Researcher: An exposed phenylalanine on a strand marks this site on the target, a DUF2283 domain-containing protein from Bacillota.

The target sequence is: MIIVEKNEGVKINYSVDGTKLTLNDEMTLDLGKYERDFPVHIDICTNKFGFLSFGLSEKYVAQIDIPAREYQEVQNGTDEEGNPKIEMVPVAFDMDKVKLTLWSLEG

The starting minibinder, 76 residues long, is: MLEEVKKLVKEFESTDDHEKMIEYFIILSVMGNGGGGEDFIQRNKEILEPMTKEDLRKNFFNFAKLMIDYLEKQAQ

Predicted starting complex, target first:
Amino acid sequence: MIIVEKNEGVKINYSVDGTKLTLNDEMTLDLGKYERDFPVHIDICTNKFGFLSFGLSEKYVAQIDIPAREYQEVQNGTDEEGNPKIEMVPVAFDMDKVKLTLWSLEG
Amino acid sequence: MLEEVKKLVKEFESTDDHEKMIEYFIILSVMGNGGGGEDFIQRNKEILEPMTKEDLRKNFFNFAKLMIDYLEKQAQ
Repeated sequence: MIIVEKNEGVKINYSVDGTKLTLNDEMTLDLGKYERDFPVHIDICTNKFGFLSFGLSEKYVAQIDIPAREYQEVQNGTDEEGNPKIEMVPVAFDMDKVKLTLWSLEG
Repeated sequence: MLEEVKKLVKEFESTDDHEKMIEYFIILSVMGNGGGGEDFIQRNKEILEPMTKEDLRKNFFNFAKLMIDYLEKQAQ
């Protein structure tokens, strides 16, 4: 996972277990389930009570950027004319390509 | 609001339907935000939909517990 600190200050605690990101022991996201054929951006904010929230609210706490799914060519035999049969197979989700941007918790 | 959150917890516990669980979670999120427009609701739906029922339960109960604890302290 690529960690980016947006500004100076204390950041939210987080832990990673495989493809699962946990923020402040409050919120867990299995990031592999969010991969699409286009880039995915997730904003994590604090709400009116100071708890973590999805979507835009009082202030940013973290941002998650997942790159678009990649495909690779794989030969699957030959066709009737003797040419290679090429299939487009998705590349497995790679947690190392995910970016986590952290914002200062200080106001 | 405390009784509304407690009622929502019971409703969430009463279902095993993934779509219903998301609907109840969105209601909780709107309560925490102090309201929510269509964009807020749609964004929450997009983030909640990929979650398994297990993750939905874990995240929902964590948020609900924090909100209940906060509201109970204010009622003292």

How do they meet?

Modeller: Every structure and binding effect described here is predicted by computation, not measured. That phenylalanine, target F54, lies against binder N44, I47 and L48 in helix 3 and M51 in the following loop. Binder helix 4 runs past target K20, T28 and E26 to another aromatic patch, F49 and F51.

Researcher: The first step pairs Y70E with Q74M in binder helix 4. What happens?

Modeller: The pair is predicted to boost binding and becomes the running best. Y70 lay against target F49 and F51, whereas E70 keeps only F51. M74 grazes target F49, where Q74 had no lasting contact, and binder L71 also settles against that ring. Greasy side chains plausibly suit it, but neither mutation can be credited alone.

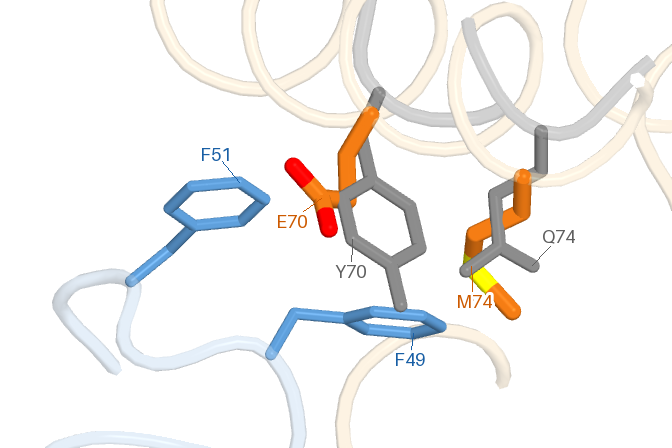
Y70E and Q74M near target F49 and F51, with old side chains gray, new ones orange and target residues blue. Dashes in these pictures mark polar contacts in a single prediction; the text follows the consensus of the predictions, so the two can differ.

Researcher: What about G32I, in binder helix 2?

Modeller: It is inferior by the score and is dropped. Glycine's backbone hydrogen bond to target N47 gives way to glancing contacts with N47, F49 and F51. Binder N62 also loses its hydrogen bond to the target E26 backbone, suggesting that the added bulk shifts the binder.

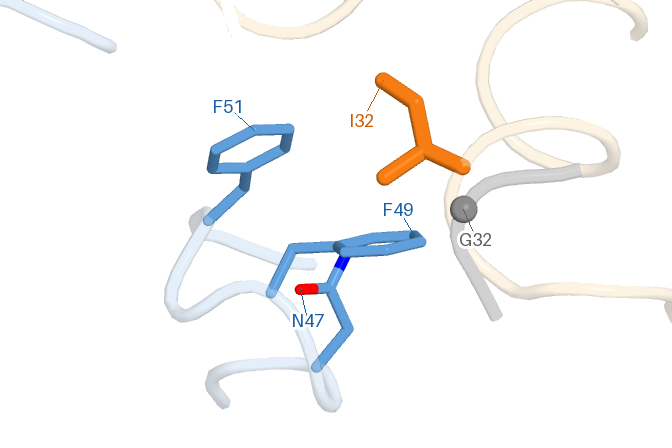
G32I beside target N47, F49 and F51.

Researcher: And L48H in binder helix 3, together with E70R in helix 4?

Modeller: That combination is expected to reduce affinity, so neither is kept. R70 retains target F51 and adds a hydrogen bond to the G50 backbone. However, H48 loses leucine's contact with target F54, and binder N44 and M51 stop resting on that ring. Polar histidine may loosen this cluster, though the two mutations' effects cannot be separated.

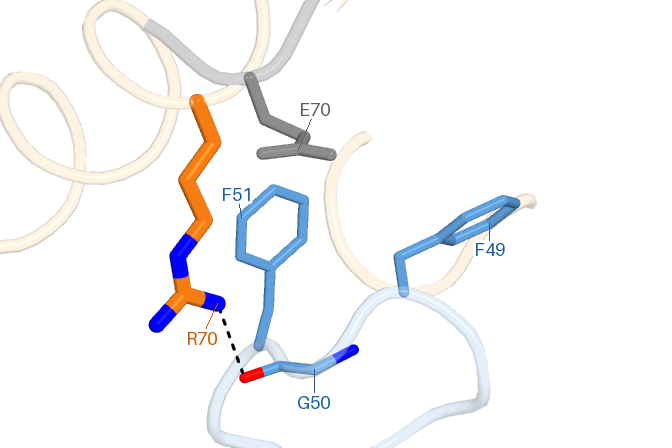
E70R with target F49, G50 and F51.

Researcher: How does the binder fare with L48V alone?

Modeller: It is predicted to diminish binding, and leucine stays. Valine still meets target F54, so the contacts offer no clear explanation. Its branching next to the backbone may suit the helix or the ring less well.

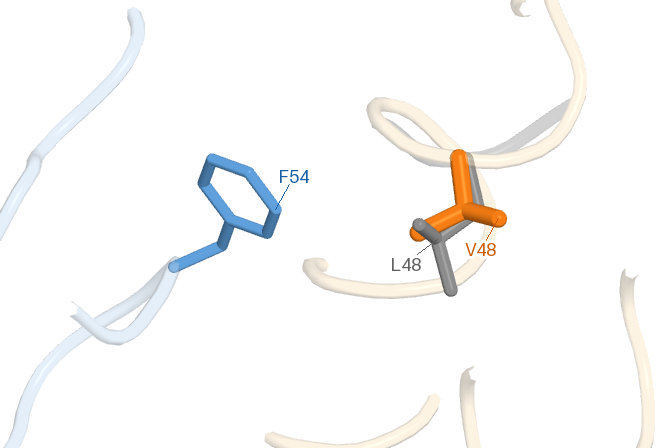
L48V next to target F54.

Researcher: What does N59D do in binder helix 4?

Modeller: It is expected to reduce affinity sharply and is discarded. Both side chains leave this position hydrogen-bonded to the target T28 backbone, but the binder loses contacts elsewhere with target N47, F51 and F54. One inference is that a negative charge is costly against this strand, which carries the acidic E26 and D30.

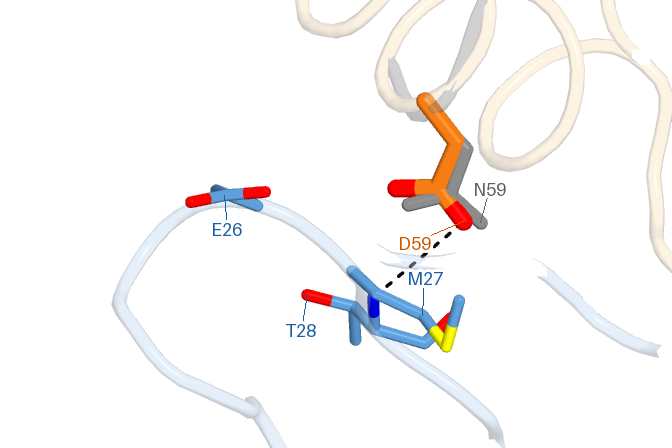
N59D alongside target E26, M27 and T28.

Researcher: And N62K, a turn along the same helix?

Modeller: By the score it is inferior, so asparagine remains. Lysine trades the hydrogen bond to the target E26 backbone for one to the D25 backbone, touches both residues and forms a salt bridge with D25. Meanwhile binder F63 leaves target F51 for E26, M27 and L52. The new charge pair may not repay that rearrangement.

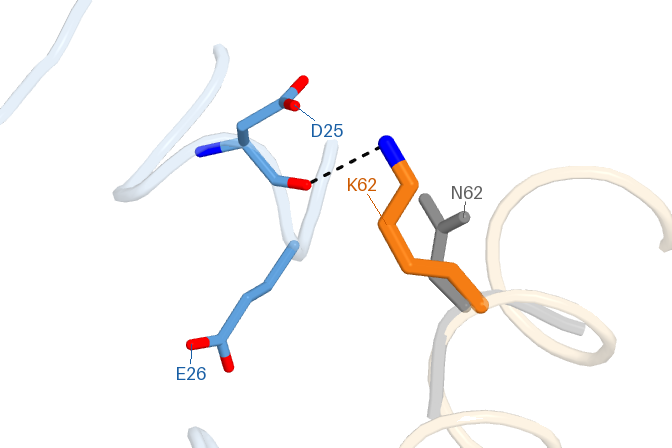
N62K with target D25 and E26.

Researcher: What comes of K58T, also in binder helix 4?

Modeller: Predicted binding is about unchanged, and the running best stands. Lysine donates a hydrogen bond to target T28, while the shorter threonine finds no regular partner. That bond therefore seems to be worth little, perhaps because water competes for it.

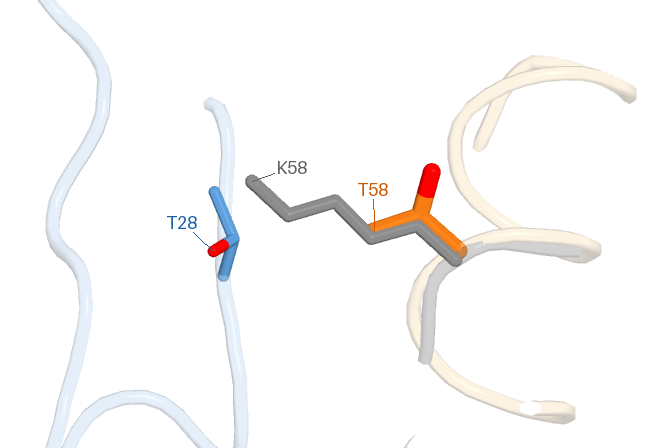
K58T near target T28.

Researcher: Back in binder helix 3, what about L48I?

Modeller: This mutation is predicted to diminish binding and is not retained. Isoleucine touches target F54 just as leucine does, with the same size and greasiness. Taken with valine, it suggests that leucine's particular shape matters here.

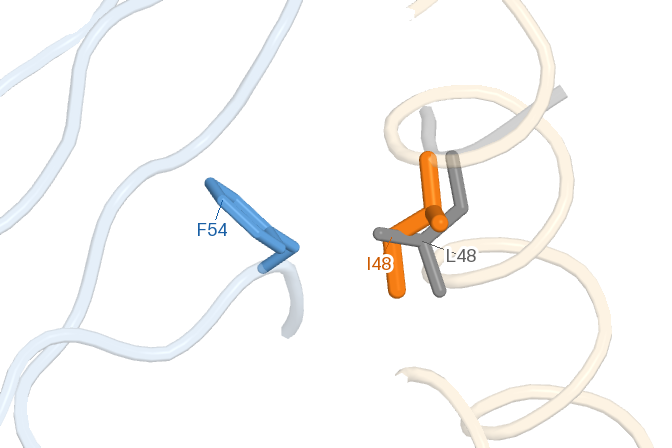
L48I beside target F54.

Researcher: How does G34W turn out, in the loop after binder helix 2?

Modeller: It is inferior to the running best by the score, so glycine stays. Glycine only skims target K48, whereas tryptophan leans on K48 and F49. The added contact does not explain the decline; possibly the loop needs glycine's backbone freedom.

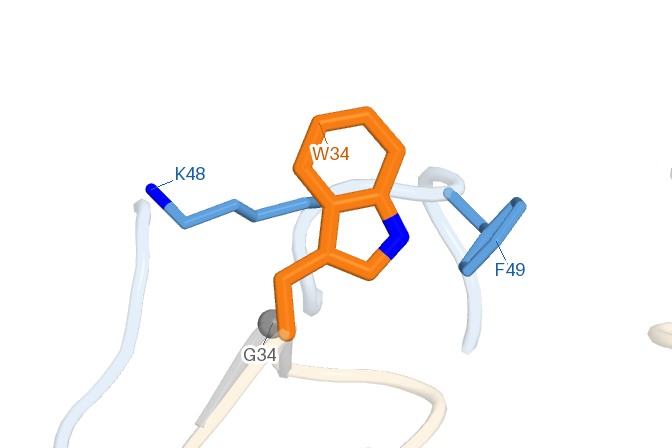
G34W with target K48 and F49.

Researcher: This step combines F63E and E70G in binder helix 4. What follows?

Modeller: Expected affinity is about level, and neither is carried forward. E63 keeps phenylalanine's contact with target F51 and adds M27 and E26, although E26 shares its negative charge. G70 gives up target F51, and binder L48 loses target F54. Gains and losses may cancel, but the pair hides each mutation's share.

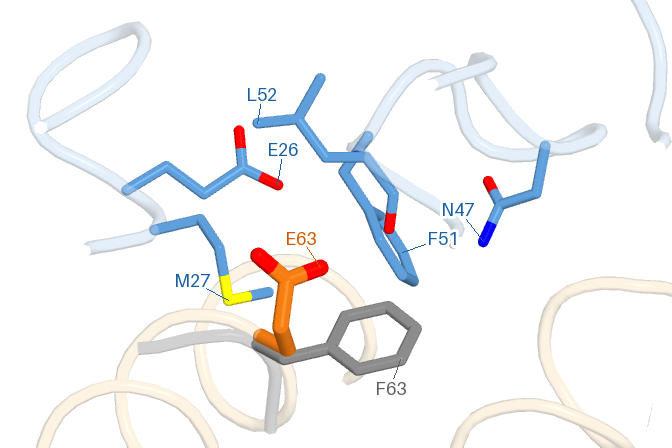
F63E among target E26, M27, N47, F51 and L52.

Researcher: What about M51W, in the loop between binder helices 3 and 4?

Modeller: It is comparable by the score, so methionine remains. Tryptophan keeps target F54, reaches M27 and L29, and hydrogen-bonds to Y34. In exchange, binder I47 loses target I42, binder L48 loses target F54, and the salt bridge from binder D55 to target K20 breaks. The large ring seems to gain contacts at its neighbours' expense.

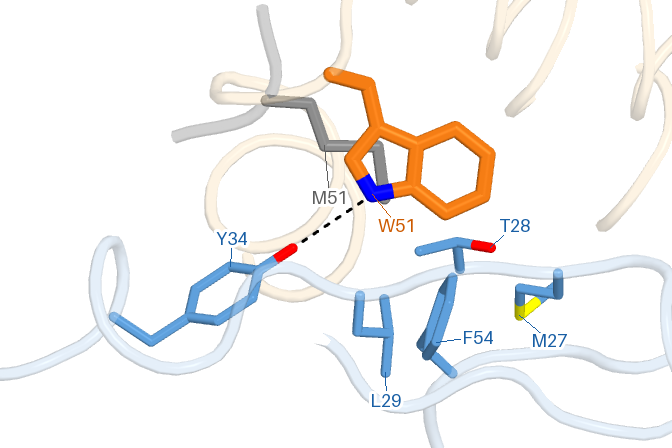
M51W amid target M27, T28, L29, Y34 and F54.

Researcher: And F63L on its own, in binder helix 4?

Modeller: It is expected to enhance affinity and joins the running best. Leucine rests on target F51, as phenylalanine did. Binder M1 now reaches target F49, while binder G32 loses its hydrogen bond to target N47. These contacts leave the gain largely unexplained, though a smaller hydrophobic side chain may fit more easily.

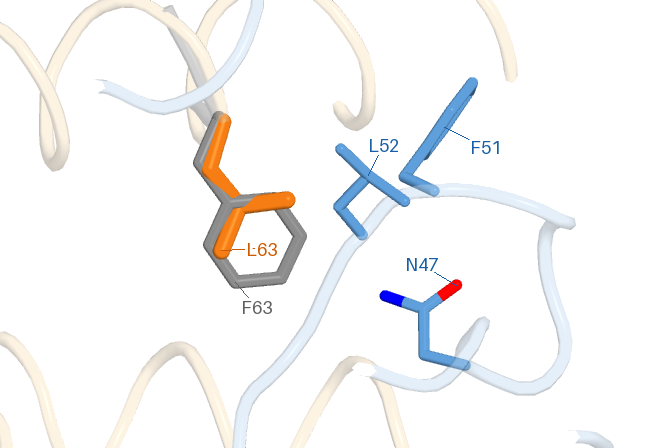
F63L near target N47, F51 and L52.

Researcher: With that in place, what does M51A do in the binder loop?

Modeller: It is predicted to diminish binding and is set aside. Alanine loses methionine's contact with target F54 and merely brushes Y34, and binder I47 stops nestling against that tyrosine. A methyl group is probably too short to fill this aromatic corner.

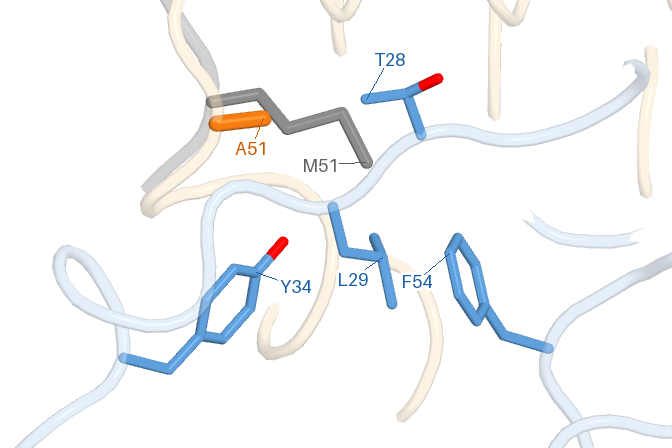
M51A with target T28, L29, Y34 and F54.

Researcher: And M51F at the same binder position?

Modeller: That is far inferior by the score, so methionine stays. The ring keeps target F54 and adds L29 and Y34, while binder R43 loses target G55. Those contacts do not account for so large a drop. Nor does bulk alone, since the larger tryptophan is tolerated, perhaps helped by its hydrogen bond.

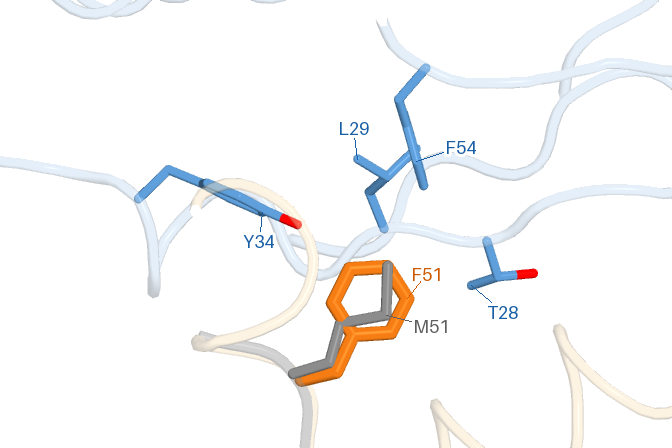
M51F beside target T28, L29, Y34 and F54.

Researcher: What is the effect of L66K in binder helix 4?

Modeller: It is expected to reduce affinity, and leucine is retained. Lysine preserves the contacts with target E26 and F51 and adds a salt bridge to E26, but binder M67 loses target F49. Taking a charge out of water beside an aromatic ring may cost more than the bridge returns.

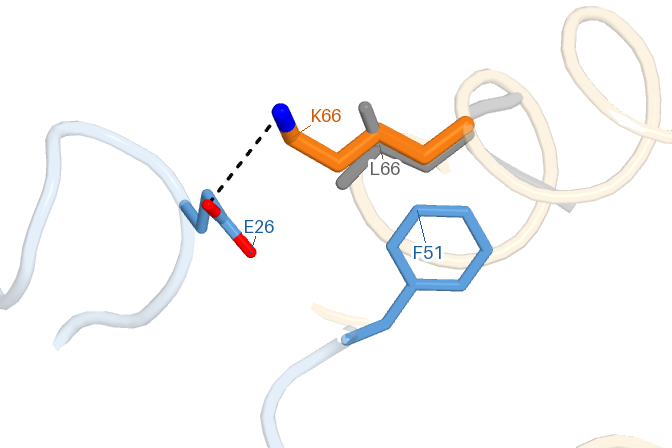
L66K next to target E26 and F51.

Researcher: How about K58A in that helix?

Modeller: Predicted binding holds steady, and the mutation is not adopted. Alanine gives up the hydrogen bond to target T28 and puts nothing in its place. As with threonine, lysine's contribution appears dispensable.

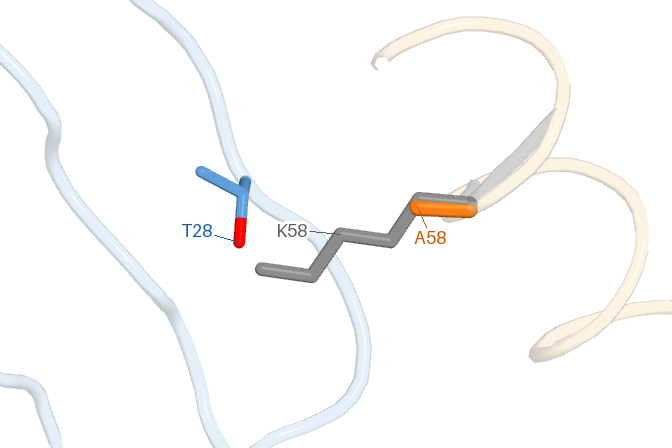
K58A near target T28.

Researcher: And K58F at that binder position?

Modeller: It is superior by the score and enters the running best. In place of the hydrogen bond to target T28, the ring lies along E26, M27 and T28, and binder N59 gains contact with target M27. Binder D55 also no longer sits close to the like-charged target D30. Since threonine and alanine make little difference, covering the strand probably matters more than removing lysine.

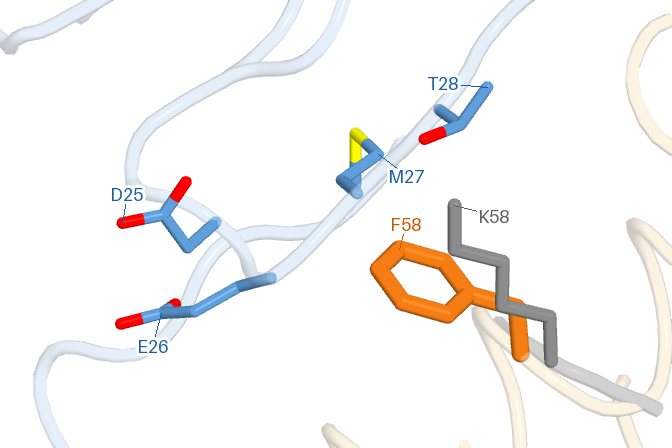
K58F alongside target D25, E26, M27 and T28.

Researcher: Which design is the overall best?

Modeller: The one carrying K58F, F63L, Y70E and Q74M. It is far superior to the start by the score, and its interface is predicted with confidence.

Its sequence is: MLEEVKKLVKEFESTDDHEKMIEYFIILSVMGNGGGGEDFIQRNKEILEPMTKEDLRFNFFNLAKLMIDELEKMAQ

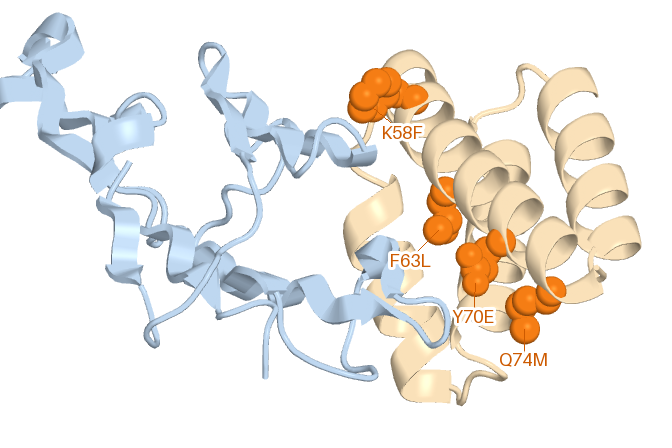
The whole final complex, with the target pale blue, the binder pale orange and side chains that differ from the start as orange spheres.

Researcher: What does this target want from a binder?

Modeller: The predictions favor well-fitted hydrophobic side chains in three places. Around target F54 and Y34, binder I47, L48 and M51 form a cluster, with leucine preferred at 48 and no tested replacement beating methionine at 51. Along target E26 to T28, they favor an aromatic ring at binder 58 and neutral asparagines at 59 and 62, bonded to the target backbone. Over target F49 and F51, they favor binder leucines at 63 and 66, accompanied by M67, L71 and the jointly introduced E70 and M74. Binder N33, R43, N44 and D55 supply polar links whose individual worth is untested.

They disfavor aspartate at binder 59 and phenylalanine at 51 most strongly. They also argue against alanine at 51, valine or isoleucine at 48, bulky replacements for glycines 32 and 34, and lysine at 62 or 66, even though it forms a salt bridge at either position.